Researcher: A methionine at the tip of a helix marks this site on LiuR, a putative MerR-family transcriptional regulator from Halomonas. The binder is a 74-residue minibinder.

The target sequence is: MSRPSSQAQEANPDALPKQHRTYSIGELARMFEVTPRTIRFYEQEGLLAPTRQGQKRIYREKDRVRLKLTLRGKRLGFSLAEIREVVEMYDAMPDGNARQLKRLLEILADKRANLERQLEDIRLMKLEIDDVDQRAREVLRQLGDDA

The starting design is: MSKEELKEMLRELLDVVARTDKFPDDKELIERFRSKVENTDNIYTLAALLVAIIWYFGEDNEELYEVVRRYARR

A model of the two together, with the target as the first chain:
């Protein structure tokens, strides 16, 4: 007795169910190049909400999206509280209101101002390095002229 | 910027996102964003969608920012 080869779902591991895709902690960790410890940390902070099947954590598509939003926020230097506001806004988007938008705009403006200050600090540091370089080159020229 | 101009911009941003190979796991999310753009009358929701799209898809995506700049010049 042979298996019918026309059962593509059983014979095609690439044919994953849409909309109900779930992920293990290992799959998420590999997908975003983070450790499982990092994913558990964000769960503890309320940013991810896996369900349980025994001792196994089952992450849904919603958790995958939240993790990406979270990691982008961390790279941009936002606090976890600020990241939570963005994630919650994403979850509530069909029902947006002026209060939510104003709060988000305040968070973005504060971060933009902080980034602008960091850029100015870097610019000033570069100018200081240039000045040191010029003075060191002058010393080298004077040492070469000792003869 | 009018609500209709914001919808036009959002549609272009999502078209850019959908064309690239950078988001193979996000096809359903992209379509959810498209549906939200077409089905809302709330300009604050549209502005929040703009922020969300840039936040989620904007890292190292120069073509996306080219769309934003084009609408900023209008």
């Amino acid at each position: 007795m042979s298996r019918p080869s026309s059962q593509a779902q059983e014979a095609n591991p690439d044919a994953l169910p849409k909309q109900h895709r779930t992920y293990s902690i290992g799959e998420l960790a590999r997908m975003f190049e983070v450790t499982p410890r990092t994913i558990r940390f964000y769960e503890q902070e309320g940013l991810l909400a896996p369900t349980r099947q025994g001792q196994k954590r089952i992450y849904r598509e919603k958790d995958r999206v939240r993790l990406k939003l979270t990691l982008r926020g961390k790279r941009l230097g936002f606090s976890l509280a600020e990241i939570r506001e963005v994630v919650e806004m994403y979850d509530a988007m069909p029902d947006g209101n002026a209060r939510q938008l104003k709060r988000l705009l305040e968070i973005l403006a504060d971060k933009r101002a902080n980034l602008e200050r960091q850029l100015e600090d870097i610019r000033l540091m570069k100018l200081e390095i240039d000045d040191v370089d010029q003075r060191a080159r002058e010393v080298l020229r004077q040492l070469g002229d000792d003869a | 910027m009018s609500k209709e101009e914001l919808k036009e911009m959002l549609r272009e941003l999502l078209d850019v996102v959908a064309r690239t190979d950078k988001f193979p796991d996000d096809k359903e999310l992209i379509e959810r964003f498209r549906s939200k753009v077409e089905n809302t009358d709330n300009i604050y929701t549209l502005a929040a969608l703009l922020v969300a799209i840039i936040w989620y898809f904007g890292e190292d995506n120069e073509e996306l920012y080219e769309v934003v700049r084009r609408y900023a010049r209008r």

Modeller: All the structures and changes in binding here are computed, and none is measured. The starting design is our reference, the best so far. Its placement on the target is uncertain, so its contacts are unknown.

Researcher: The first step pairs D25N, in a binder loop, with L29Y in helix 2. Would this variant bind better or worse?

Modeller: Worse than the reference, as predicted. Its placement stays uncertain, and the two mutations' effects can't be separated.

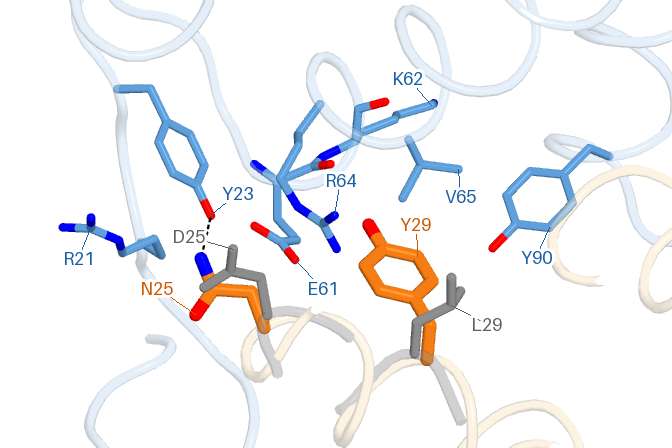
D25N and L29Y with the target's Glu61, Arg64, Val65 and Tyr90; old side chains are gray, new ones orange and target residues blue. Here and below, any dashes link polar atoms that lie close in one sampled model; a bond that most other predictions lack is treated as absent in the text.

Researcher: With A47N, in helix 3, is binding tightened or loosened?

Modeller: Loosened, by the look of the prediction. Asparagine suits helices less well than alanine, which may matter, but there are no reliable contacts to consult.

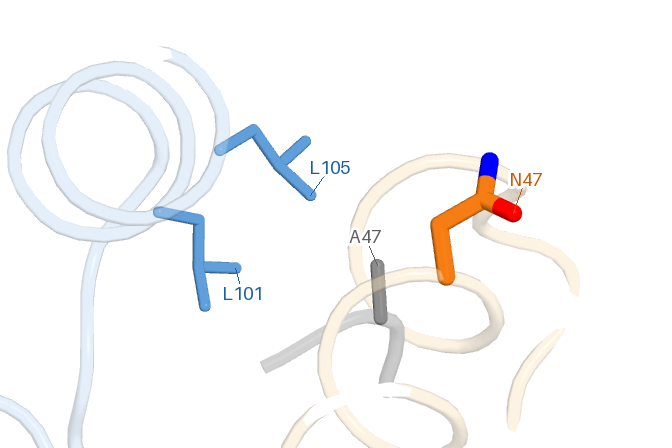
A47N with the target's Leu101 and Leu105.

Researcher: Do F23W in the loop and V51K in helix 3 together push affinity up or down?

Modeller: Down, in the model. One adds bulk and the other charge, but without a dependable pose I can't blame either.

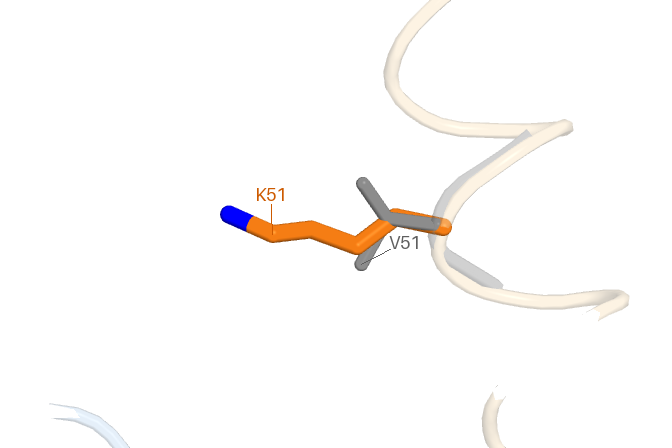
F23W and V51K, viewed at position 51 with the old binder laid onto the new pose and no target residue close enough to draw.

Researcher: How do L29F and A52Q, in helices 2 and 3, affect the favourability of binding?

Modeller: It is predicted to fall. Both side chains grow, but the docking remains unresolved, and so does the cause.

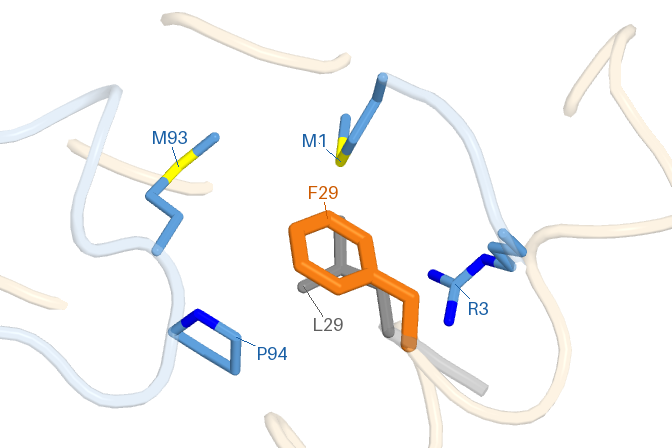
L29F with the target's Met1, Arg3, Met93 and Pro94, the old binder laid onto the new pose.

Researcher: Would Y56S, in helix 3, bind better or worse?

Modeller: Worse, according to the model. Serine gives up a large aromatic surface, though I can't yet say what that surface meets.

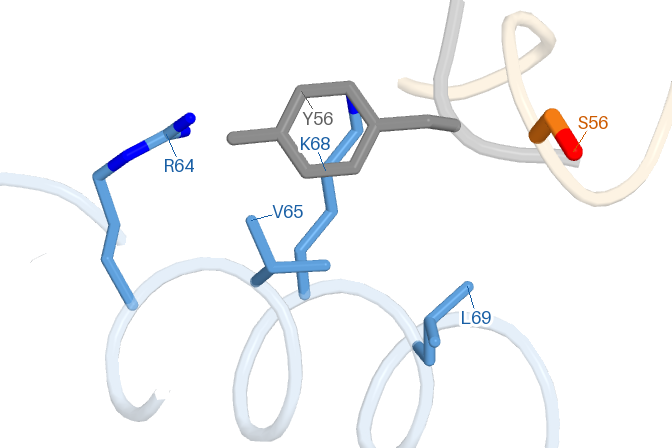
Y56S with the target's Arg64, Val65, Lys68 and Leu69.

Researcher: Does Y44Q, early in that helix, tighten or loosen binding?

Modeller: Seemingly neither, in the prediction. The placement is still doubtful, so this says little about the ring's value.

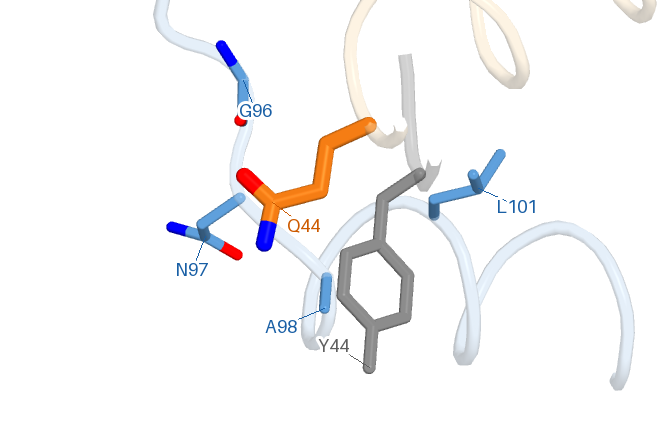
Y44Q with the target's Gly96, Asn97, Ala98 and Leu101.

Researcher: I'd welcome your opinion on whether D26E, in the loop, moves affinity up or down.

Modeller: Down, as computed. The same charge now sits on a longer arm, but no trustworthy contacts explain the loss.

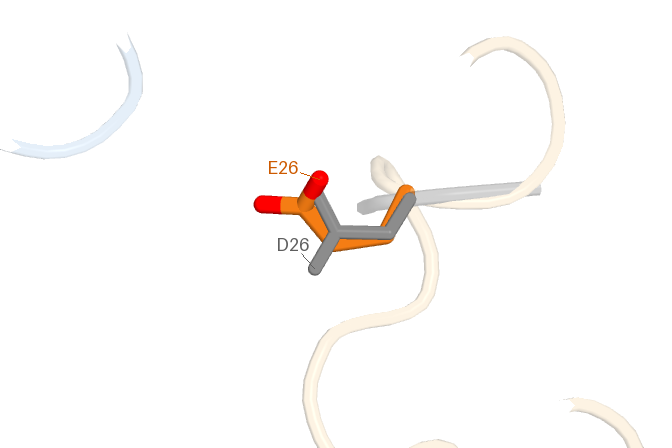
D26E, with the old binder laid onto the new pose and no target residue close enough to draw.

Researcher: What does A48L do to the favourability of binding? Ala48 is in helix 3, its partners unknown.

Modeller: Predicted favourability goes up, and this becomes the reference. The binder now has a credible pose, with Leu48 against the target's Met93, Gln100 and Leu101. Leucine probably fills a greasy hollow that alanine is too short to reach.

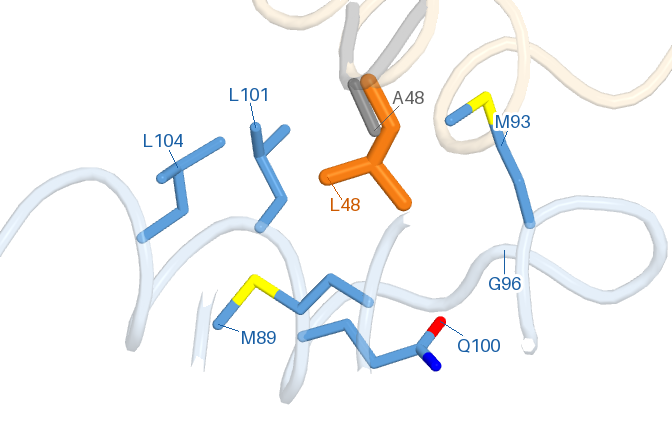
A48L with the target's Met93, Gln100, Leu101 and Leu104.

Researcher: One turn along, Ala52 only grazes the target's Tyr90 and Met93. Would A52M bind better or worse?

Modeller: Far better, in the prediction, so it is carried forward. Met52 nestles against the target's Val86, Met89 and Tyr90, suggesting that a long, flexible, nonpolar chain suits this patch. Elsewhere, the binder's Leu29 meets target Val65 and its Glu59 forms a salt bridge with Arg72, while its Trp55 stops resting against that arginine.

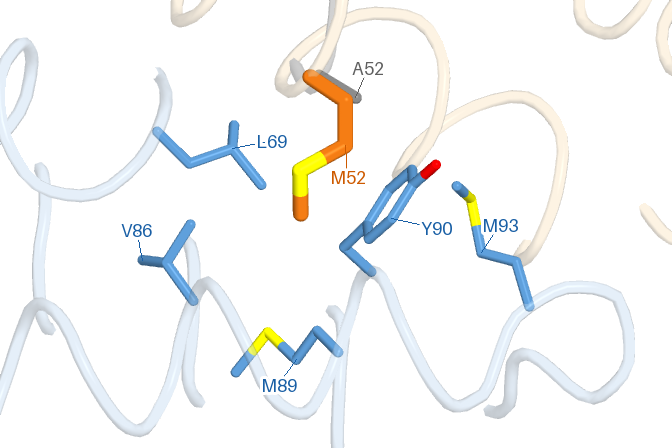
A52M with the target's Val86, Met89, Tyr90 and Met93.

Researcher: Glu28, in helix 2, lies near a like charge, the target's Glu61. Does E28D tighten or loosen binding?

Modeller: Apparently neither, in the model, so the reference stays. Asp28 instead touches the target's Lys18 and hydrogen-bonds to its backbone, with no evident benefit.

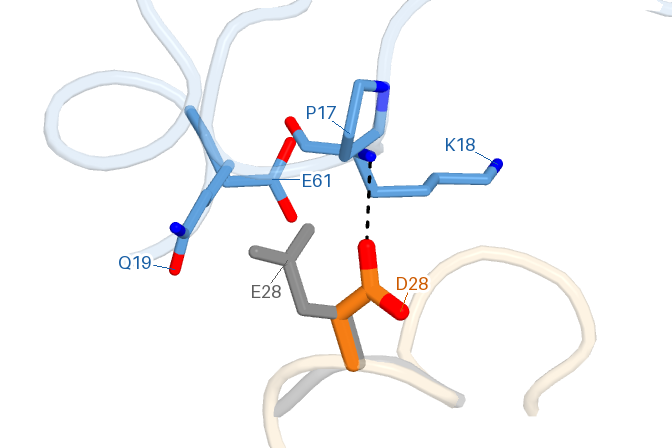
E28D with the target's Lys18 and Glu61.

Researcher: Tyr56 hydrogen-bonds to the target's Arg64 and lies against Val65, Lys68 and Leu69. Does Y56H send affinity up or down?

Modeller: The computed affinity goes down. His56 retains Leu69 and makes a backbone hydrogen bond with Lys68, but loses the other contacts, and the Glu59 bridge to Arg72 goes. The binder's Asp21 gains a bridge to Lys68, and its Phe23 reaches Met31 and Phe32, evidently without compensating. Histidine is probably too small to span tyrosine's patch, which fits the serine result too.

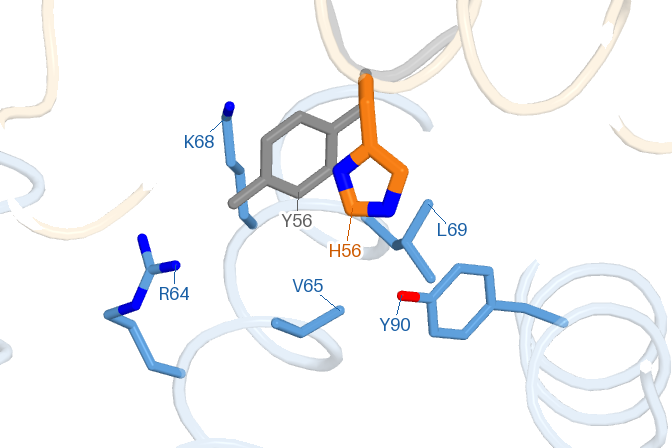
Y56H with the target's Arg64, Val65, Lys68 and Leu69.

Researcher: Leu49, in helix 3, rests on the target's Met93. How does L49W affect the favourability of binding?

Modeller: It drops, in the prediction. Trp49 still meets Met93, and binder Asp21 and Phe23 gain the same contacts as in the previous step. But the binder's Phe33 and Met52 both leave Tyr90, and Glu59 loses Arg72. The bulky ring may nudge the binder out of its seat.

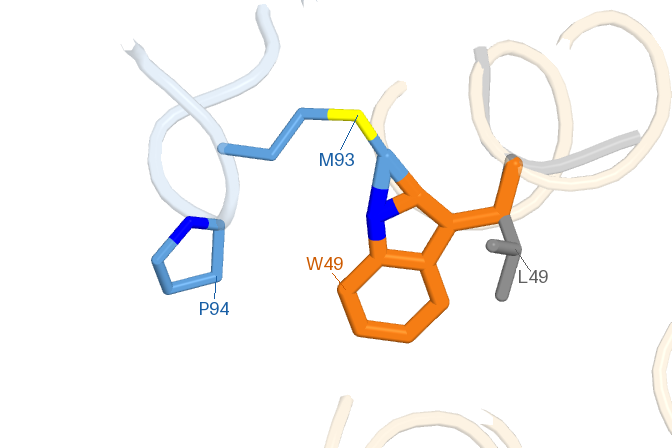
L49W with the target's Met93 and Pro94.

Researcher: Now E28D comes with K36I, both in helix 2. Glu28 is near target Glu61, and Lys36 brushes Met93 and Pro94. Better or worse?

Modeller: Better, as modelled, and both mutations enter the reference. Asp28 remains near Glu61, Ile36 only skims Met93, and the binder's Leu29 gains contact with Tyr90. E28D alone changed little, which points to K36I or the combination. Removing a charge beside a nonpolar patch may help, but the contacts don't settle it.

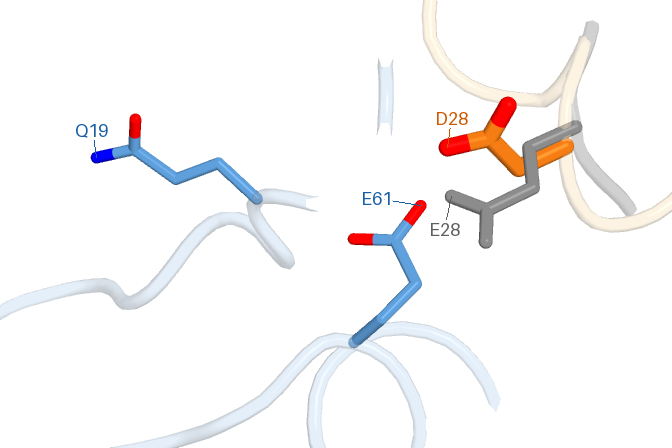
The E28D and K36I variant at position 28, with the target's Gln19 and Glu61.

Researcher: Back to Leu49, on the target's Met93. Is binding tightened or loosened by L49E?

Modeller: Neither, it appears from the model, and leucine stays. Glu49 still leans on Met93, presumably through its carbon stem. Given the tryptophan result, size seems to matter more here than polarity.

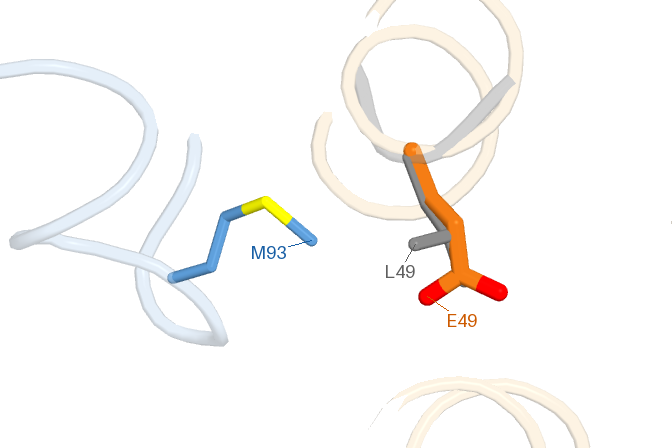
L49E with the target's Met93.

Researcher: Phe23, in the loop, makes only glancing contact with the target's Lys68. Does F23N push affinity up or down?

Modeller: Neither direction, as predicted, so it isn't kept. Asn23 just reaches the target's Met31 and Arg64. The binder's Asp25 gains a hydrogen bond to Tyr23 and rests against it and Arg64, while its Asp26 loses a salt bridge to Lys68. These changes may cancel.

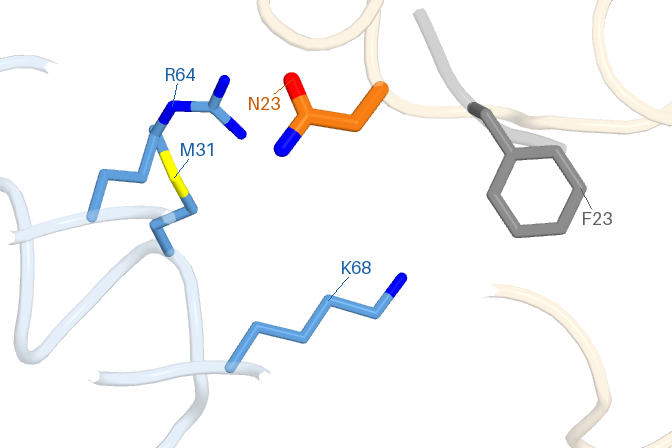
F23N with the target's Met31, Arg64 and Lys68.

Researcher: Ile36 skims the target's Met93. How is the favourability of binding affected by I36V?

Modeller: It is essentially unaffected in the model, and isoleucine stays. Val36 brushes Pro94 instead, so the exact shape of this peripheral side chain seems unimportant.

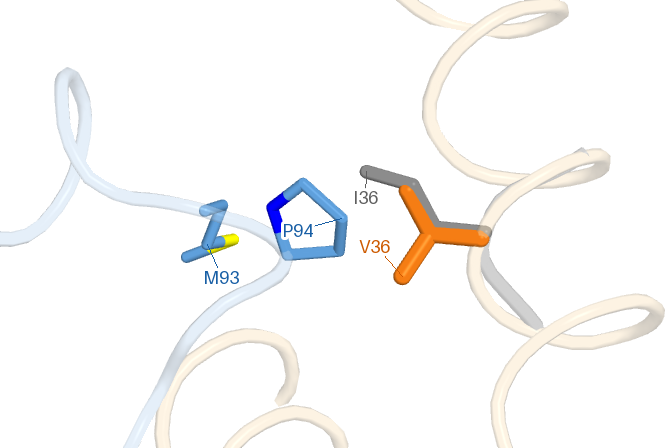
I36V with the target's Met93 and Pro94.

Researcher: Take D25N with Y56R. Asp25 makes a backbone hydrogen bond with the target's Arg64, which Tyr56 also hydrogen-bonds to while covering Val65, Lys68 and Leu69. Better or worse?

Modeller: Far worse, by prediction, and the binder no longer has a reliable placement. Adding a positive charge and removing a negative one beside Arg64 and Lys68 plausibly causes repulsion, and the aromatic ring is lost too. Neither mutation is isolated, so I can't divide the blame.

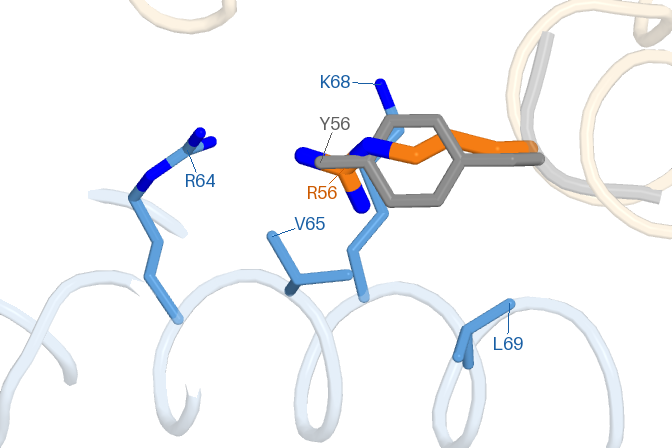
The D25N and Y56R variant at position 56, laid onto the earlier design's pose, with the target's Arg64, Val65, Lys68 and Leu69.

Researcher: Which design is best overall?

Modeller: The one carrying E28D, K36I, A48L and A52M. It is predicted to bind far better than the start, with a confidently modelled interface.

Its sequence is: MSKEELKEMLRELLDVVARTDKFPDDKDLIERFRSIVENTDNIYTLALLLVMIIWYFGEDNEELYEVVRRYARR

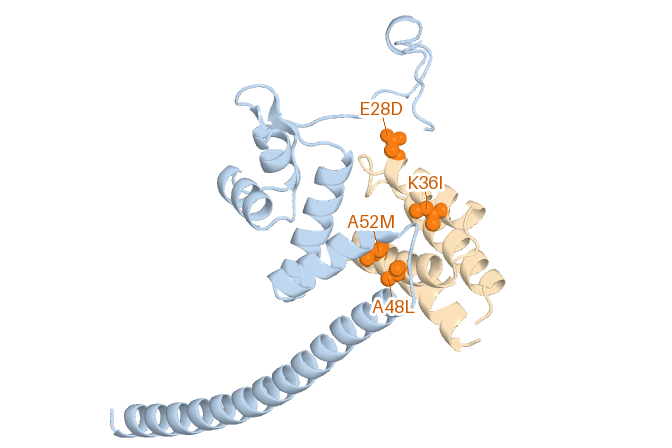
The whole final complex, with the target pale blue, the binder pale orange and side chains that differ from the start as orange spheres.

Researcher: So what does this target want from a binder?

Modeller: The predictions favour a helix whose nonpolar face fills the surface from target Val86 to Leu104. The clearest evidence is for leucine at binder position 48, against Met93 and Leu101, and methionine at 52, against Val86, Met89 and Tyr90. Tyrosine at 56 is preferred to the smaller residues tried, combining packing with a hydrogen bond to Arg64.

The final model also has binder Leu29 and Phe33 on Tyr90, Trp55 among Leu69, Phe78 and Val86, and Asn42 and Thr45 hydrogen-bonding to the backbone between Met93 and Gly96. Acids suit the target's basic edge, with binder Asp26 pairing with Arg64 and Lys68, and Glu59 with Arg72 and Arg75. These roles rest mainly on the structure, since few are tested singly.

Binder positions 23, 28, 36 and 49 tolerate some change. The predictions argue against alanine at 48 or 52, a bulky ring at 49, shrinking Tyr56 and, more tentatively, making the binder more positive beside the target's Arg64 and Lys68.